The surface this binder covers on its target, a DUF4188 domain-containing protein, is largely helical. It runs from a tryptophan-rich patch, across leucine and methionine side chains, to a cluster of positive charges. The binder is a 63-residue miniprotein that meets it with two helices. All structures and binding outcomes here are computed predictions, not measurements.

Target: MTKIIEERMSAQIEGDFVVFLIGMRINVWWKVHKWLPVALAMMRMQKELRTLPIEQTGCLATRAGSPSVTIQYWRSFDHLEAYARDTAKQHMPAWKAFNKAAKSARKDVGIWHETFLVSDGQYDTLYSAMPLDGLGKASTTVPASGHMNTARGRVTGEDQ

Starting binder: MSKKEMIKLLTKARRLLEDFIDEVEEDLRESDDDDDRDDLREILSTARGMLEFVESMLARLQS

Modelled complex:
Amino acid sequence: MTKIIEERMSAQIEGDFVVFLIGMRINVWWKVHKWLPVALAMMRMQKELRTLPIEQTGCLATRAGSPSVTIQYWRSFDHLEAYARDTAKQHMPAWKAFNKAAKSARKDVGIWHETFLVSDGQYDTLYSAMPLDGLGKASTTVPASGHMNTARGRVTGEDQ
Amino acid sequence: MSKKEMIKLLTKARRLLEDFIDEVEEDLRESDDDDDRDDLREILSTARGMLEFVESMLARLQS
Repeated sequence: MTKIIEERMSAQIEGDFVVFLIGMRINVWWKVHKWLPVALAMMRMQKELRTLPIEQTGCLATRAGSPSVTIQYWRSFDHLEAYARDTAKQHMPAWKAFNKAAKSARKDVGIWHETFLVSDGQYDTLYSAMPLDGLGKASTTVPASGHMNTARGRVTGEDQ
Repeated sequence: MSKKEMIKLLTKARRLLEDFIDEVEEDLRESDDDDDRDDLREILSTARGMLEFVESMLARLQS
């Protein structure tokens, strides 16, 4: 069962990391045979990344942003690129399957993704009465007290 | 596309989603890791939302 951490918590992750948003847009809603394979491939990608070891993929965590958006937290851009290119040949077929489905859908389905390279310390998180989620699941969490009590304190490391 | 053709495609979509949901539910029953179970529940929630959408479309076409 999902554990709720009632204390105000903030994520701490060592070093640089990458946030990857990937999504789809149904451009022609009645062509279900075009967009459903893409949607299923996205969900299979999330399932694949959840089940493979972090040391194999470098994917620290995933979460659903909405039905059409998945958020992935990666150790590094190199890990994300290796997954997308399957250069390590680690039995990670979901990215290829997604690309195949997207190509078959042509203009009937829009595909987008956004990649953010985050430098050490250049983030802020707060979780109150939340289970481990997002960056907090990708890393460790600490109580948001002292300099951690405000967003600026969490980013700068300075008491306010 | 005709109403009949759309109903046929949506019925296939419903079956595909139902099959995927069954697969994830089986994984959930077999999982003993709380973090994996939470991840599977997120996937399941998304798939159920899509199924609801497809069923809503079918209901409108068959009413």

Each round alters the reference, the best design so far. Target residues are marked as such; all others are the binder's.

## Round 1

Problem: Suppose Ala47Val were present. Would predicted binding be poorer?

Solution: Yes, poorer, so the starting design remains the reference. Both side chains rest against target Met43, but with valine, Phe20 loses target Leu40 and other contacts shift. The branched side chain may disturb how the second helix sits.

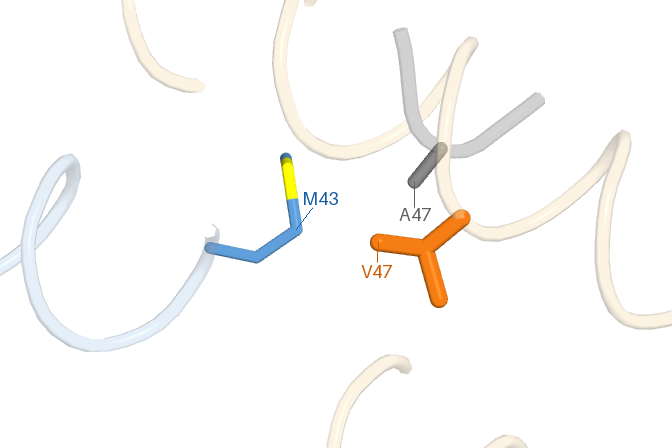
Ala47Val beside target Met43, with the old side chain gray, the new one orange and the target blue. Here and below, any dashes link polar atoms that lie close in one sampled model; the text goes by what most predictions agree on, which may be fewer bonds.

## Round 2

Problem: Can Leu10Glu be regarded as beneficial for predicted engagement of the target?

Solution: Yes, it is beneficial and becomes the reference. On the first helix, leucine touches only target Val32. Glutamate lies against target Val32 and His33, hydrogen-bonding to both backbones and the histidine side chain, which probably anchors this end.

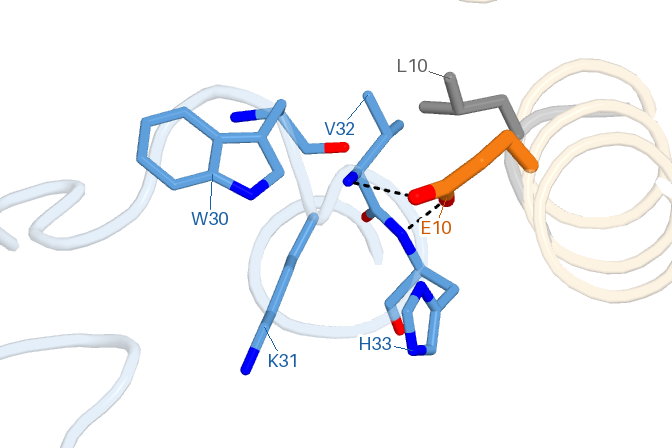
Leu10Glu near target Val32 and His33, with the old binder superimposed on the new pose.

## Round 3

Problem: For Glu42Tyr + Val54Phe, indicate the direction of any change in predicted binding.

Solution: Steeply downward, and the pair is dropped. Position 42 trades a salt bridge with target Arg50 for hydrogen bonds to the backbone of target Ala64 and Gly65. Position 54 still touches target Val32. Either lost charge or added bulk could be responsible.

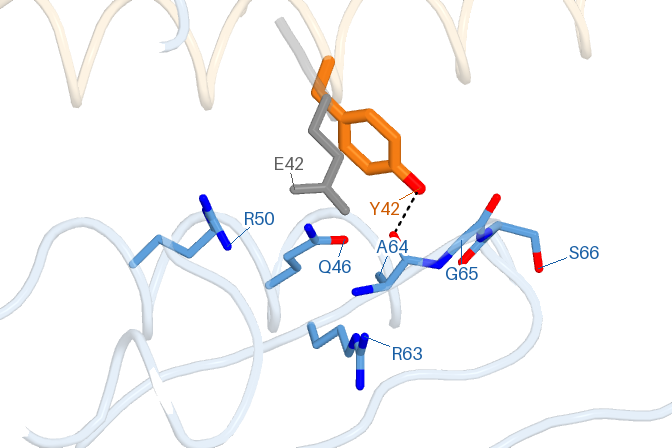
Glu42Tyr with target Arg50, Ala64 and Gly65.

## Round 4

Problem: Does Arg14Leu + Glu23Lys + Met57Glu reduce the binder's predicted hold?

Solution: Yes, greatly, so the reference stands. Lys23 gives up salt bridges to target Arg44 and Lys47 and may repel them. Glu57 brings charge to a hydrophobic patch and loses target Trp30. Position 14 only grazes target Leu36 either way.

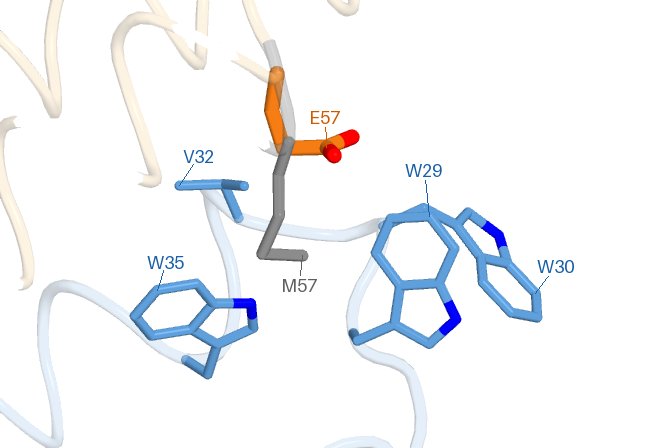
Met57Glu among target Trp29, Trp30, Val32 and Trp35.

## Round 5

Problem: Suppose Ala13Ser + Asp27His + Phe53Tyr were present. Would a poorer binder be expected?

Solution: Yes, a far poorer one, and the set is discarded. In the reference, Ala13 touches target His33, Asp27 pairs with target Lys47, and Phe53 meets target Trp35. The variant cannot be placed reliably, so blaming the lost negative charge is only a guess.

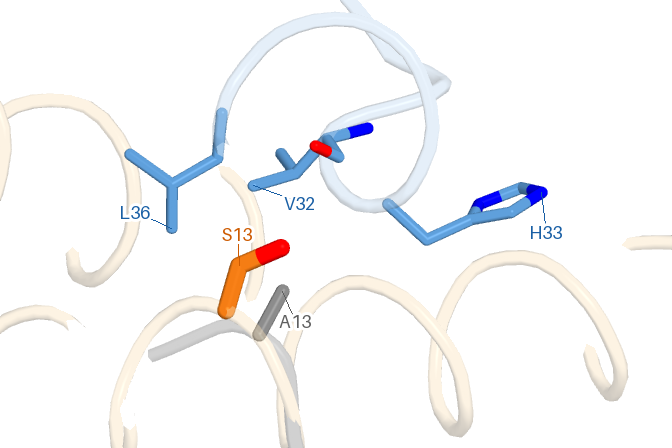
Ala13Ser near target Val32, His33 and Leu36, overlaid on the reference pose.

## Round 6

Problem: Can Asp39Ser + Met50Tyr be regarded as beneficial for modelled engagement?

Solution: Yes, highly beneficial, and both enter the reference. Like methionine, Tyr50 lies against target Trp35, Ala39 and Met43, but it adds a hydrogen bond to the backbone of target Pro67. Ser39 gives up salt bridges to target Arg50 and Lys137, while Asp36 picks up that arginine. The tyrosine is a plausible cause, though neither substitution is tested alone.

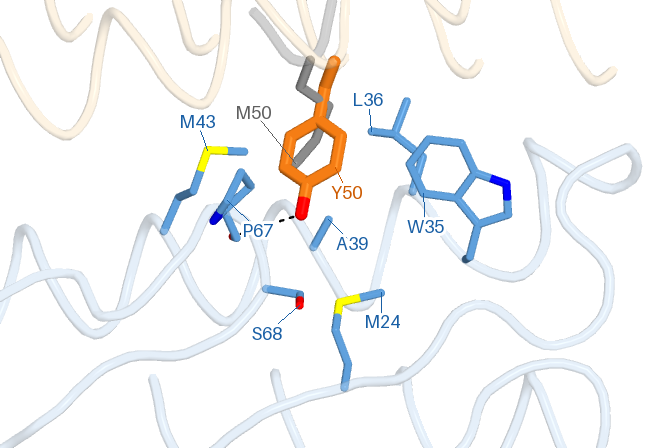
Met50Tyr among target Trp35, Ala39, Met43 and Pro67.

## Round 7

Problem: For Asp27Tyr, indicate the direction of any change in computed binding.

Solution: Downward, so aspartate stays. Tyrosine leans on target Lys47 and Thr51 but cannot keep the salt bridge to that lysine, and Asp36 loses its bridge to target Arg50. The new packing apparently fails to compensate.

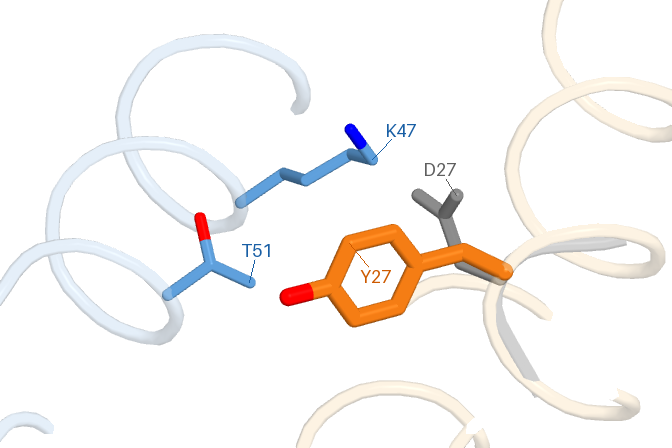
Asp27Tyr beside target Lys47 and Thr51.

## Round 8

Problem: Does Leu17Phe + Phe20Val + Ser39Asp reduce the predicted hold?

Solution: Yes, severely, and none is kept. In the reference, Leu17 meets target Leu36, Phe20 spans target Leu40, Met43, Arg44 and Lys47, and Ser39 hardly reaches the target. The variant has no trustworthy placement, though reshaping two central hydrophobic residues may spoil the fit.

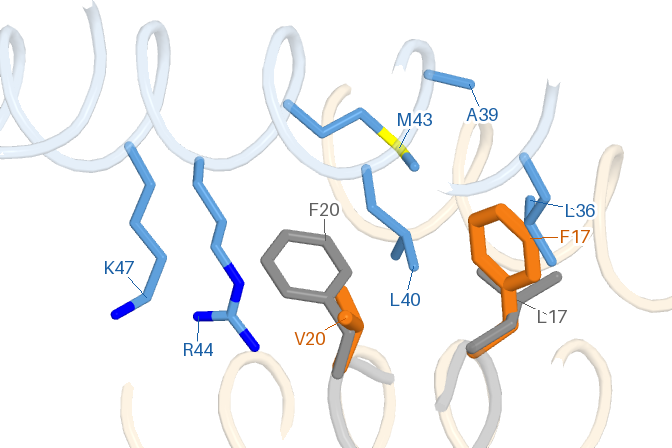
Leu17Phe + Phe20Val near target Leu36, Leu40 and Met43, overlaid on the reference pose.

## Round 9

Problem: Suppose Asp36Asn + Glu42Gln were present. Would predicted binding be poorer?

Solution: No, about as good as before, and the reference stands. Position 36 loses its salt bridge to target Arg50, and position 42 its hydrogen bonds to target Gln46 and Ala64. These contacts appear dispensable.

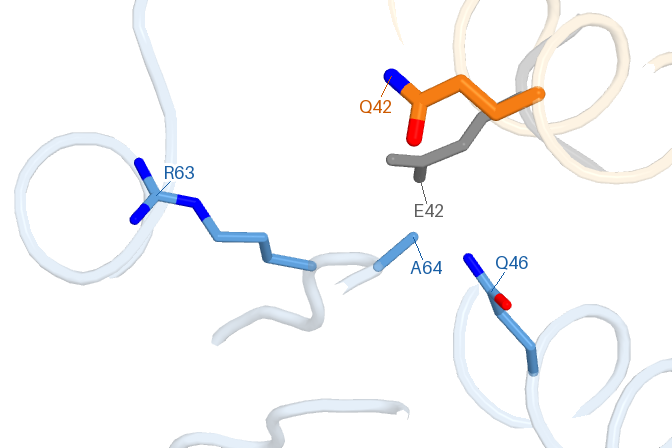
Glu42Gln with target Gln46, Arg63 and Ala64.

## Round 10

Problem: Can Asp36Asn alone be regarded as beneficial for predicted engagement?

Solution: No, it is inconsequential and is not adopted. Asparagine leaves target Arg50 and merely brushes target Thr51. Glu42 takes over the salt bridge, although the previous round suggests that no replacement is needed.

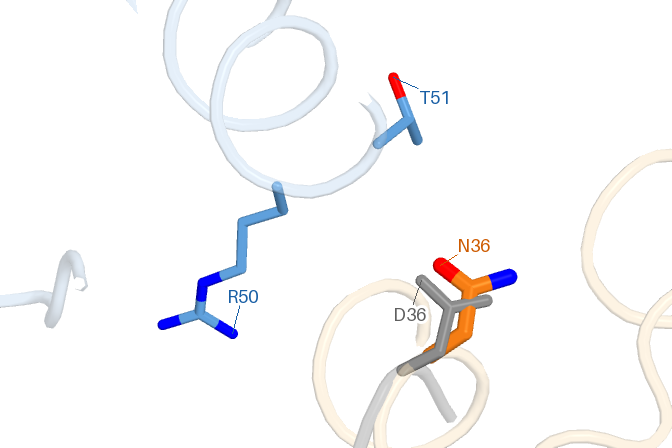
Asp36Asn beside target Arg50 and Thr51.

## Round 11

Problem: For Asp36His + Ser39Pro, indicate the direction of any change in modelled binding.

Solution: There is no clear change, so the reference stays. His36 loses the salt bridge to target Arg50, while Pro39 settles against that arginine and Glu42 pairs with it. Proline may be tolerated because it sits near the start of the second helix.

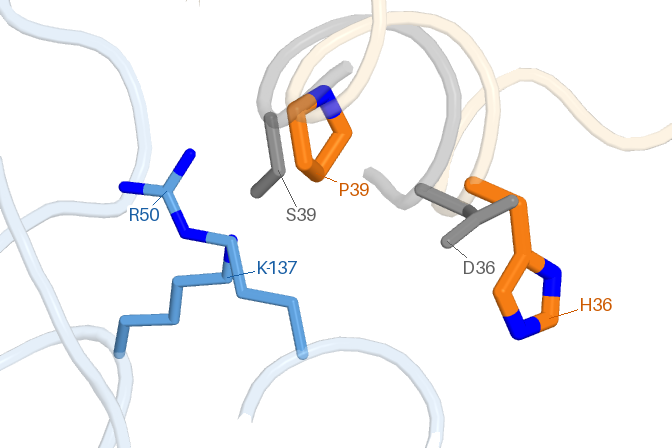
Asp36His + Ser39Pro with target Arg50 and Lys137.

## Round 12

Problem: Does Phe20Ile + Arg37Asp reduce the expected hold on the target?

Solution: Yes, sharply, and both are dropped. Ile20 still meets target Leu40, Met43 and Arg44 but misses target Lys47, and Glu10 loses its hydrogen bonds to the target backbone. Position 37 has no lasting contact either way. The missing ring may unsettle the first helix, though the charge reversal could also matter.

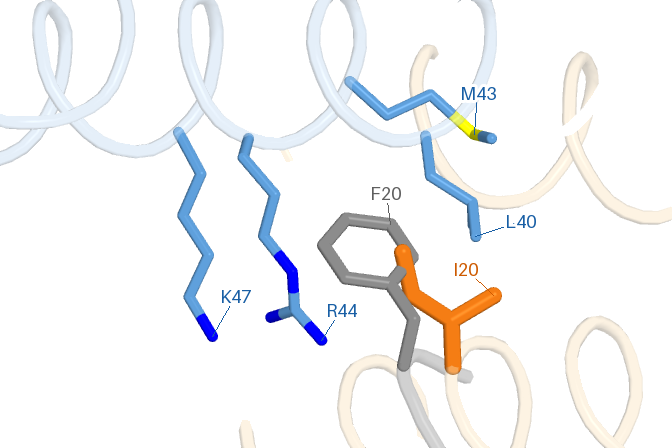
Phe20Ile among target Leu40, Met43, Arg44 and Lys47.

## Round 13

Problem: Suppose Glu23Phe + Arg37Leu + Glu42Trp were present. Would computed binding be poorer?

Solution: Yes, far poorer, so the reference stands. Position 23 exchanges its salt bridge with target Arg44 for contact with target Lys47. Trp42 rests on target Ala64 and Pro67 without glutamate's hydrogen bonds, and position 37 stays unengaged. Hydrophobic bulk seems ill suited to this polar region.

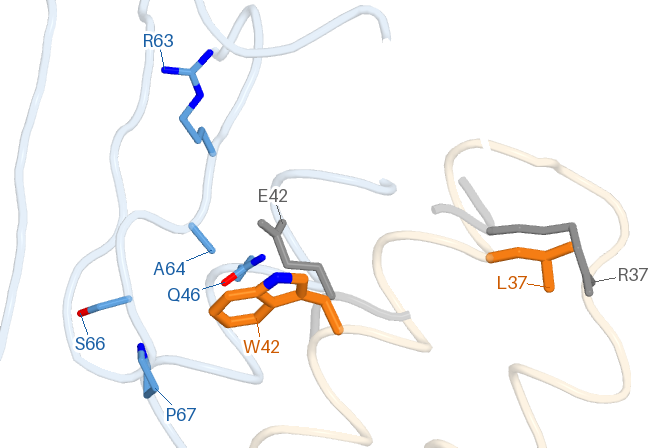
Arg37Leu + Glu42Trp with target Gln46, Ala64 and Pro67.

## Round 14

Problem: Can Ala13Glu + Arg14Lys + Glu23Met be regarded as beneficial for predicted engagement?

Solution: No, it is strongly detrimental and is discarded. In the reference, Ala13 and Arg14 skim the target around its Leu36, and Glu23 pairs with target Arg44. Methionine cannot form that bridge, and Glu13 might crowd the interface, but no dependable structure emerges to show either effect.

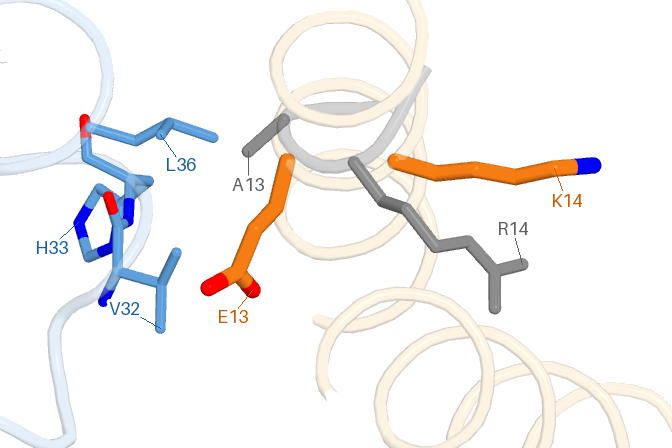
Ala13Glu + Arg14Lys near target Val32, His33 and Leu36, overlaid on the reference pose.

## Round 15

Problem: For Ala13Ser + Ile43Gln + Phe53Tyr, indicate the direction of any change in predicted binding.

Solution: Upward, and all three join the reference. Each replaces a nonpolar side chain and gains a hydrogen bond to the target backbone: Ser13 to target His33, Gln43 to target Met43, and Tyr53 to target Trp29. Gln43 also bonds to target Gln46, which isoleucine only rests against. These bonds plausibly explain the gain. Ser13 and Tyr53 also appear in round 5, so that loss may reflect Asp27His or the different reference.

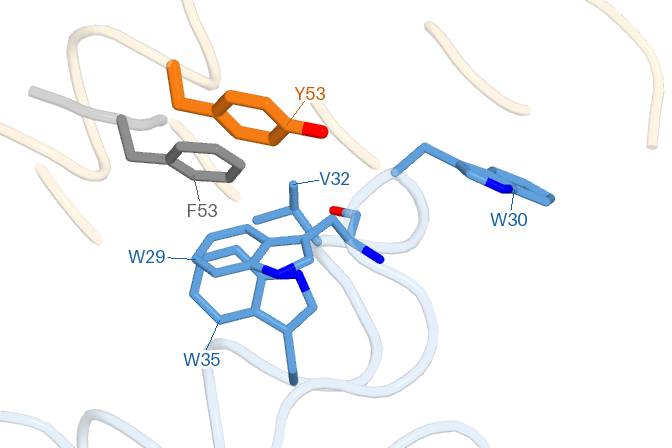
Phe53Tyr among target Trp29, Trp30, Val32 and Trp35.

## Round 16

Problem: Does Asp34Glu reduce the modelled hold?

Solution: No, the hold is essentially unaffected, and aspartate stays. Glutamate still touches target Met1 but loses the hydrogen bond to its backbone and the contact with target Thr2. This chain end probably contributes little.

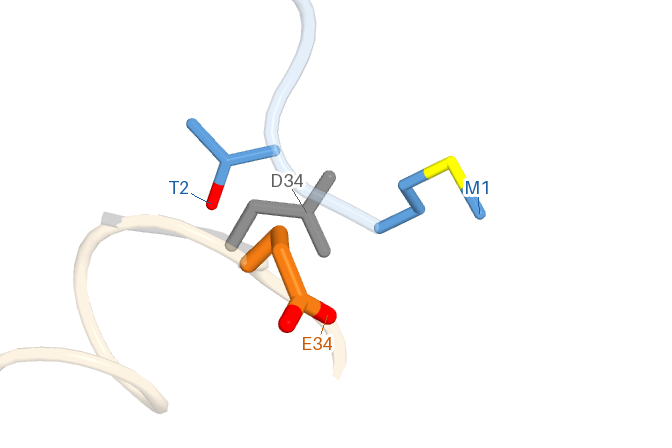
Asp34Glu beside target Met1 and Thr2.

## What the predictions favor

The best design comes from round 15 and is predicted to bind far better than the start. It carries Leu10Glu + Ala13Ser + Asp39Ser + Ile43Gln + Met50Tyr + Phe53Tyr.

Final binder: MSKKEMIKLETKSRRLLEDFIDEVEEDLRESDDDDDRDSLREQLSTARGYLEYVESMLARLQS

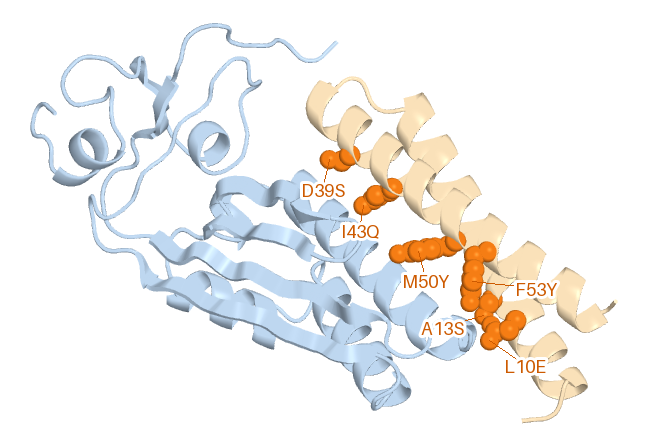
The final complex, with the target pale blue, the binder pale orange and the changed side chains as orange spheres.

The predictions favor a hydrophobic center, with Leu16, Leu17 and aromatic Phe20 covering target Leu36, Leu40 and Met43, and a small alanine at 47. Met6, Val54 and Met57 add nonpolar cover around target Trp30 and Val32.

Around this center, they favor side chains that hydrogen-bond to the target backbone: Glu10, the only gain isolated, and Ser13, Gln43 and Tyr53 as a group. Tyr50 with Ser39 gives the largest step, although the final model shows Tyr50 against target Trp35 without its bond to target Pro67.

Acids at 23 and 27 appear preferred near target Arg44 and Lys47, though only the Glu23 bridge to target Arg44 persists in the final model. Positions 34, 36 and 39 allow some variety, and 42 accepts glutamine. The predictions disfavor valine at 47 and tyrosine at 27. With less certainty, because the substitutions come in combinations, they also discourage shrinking Phe20, removing the acid at 23, placing glutamate at 13 or 57, and adding aromatic bulk at 17, 42 or 54.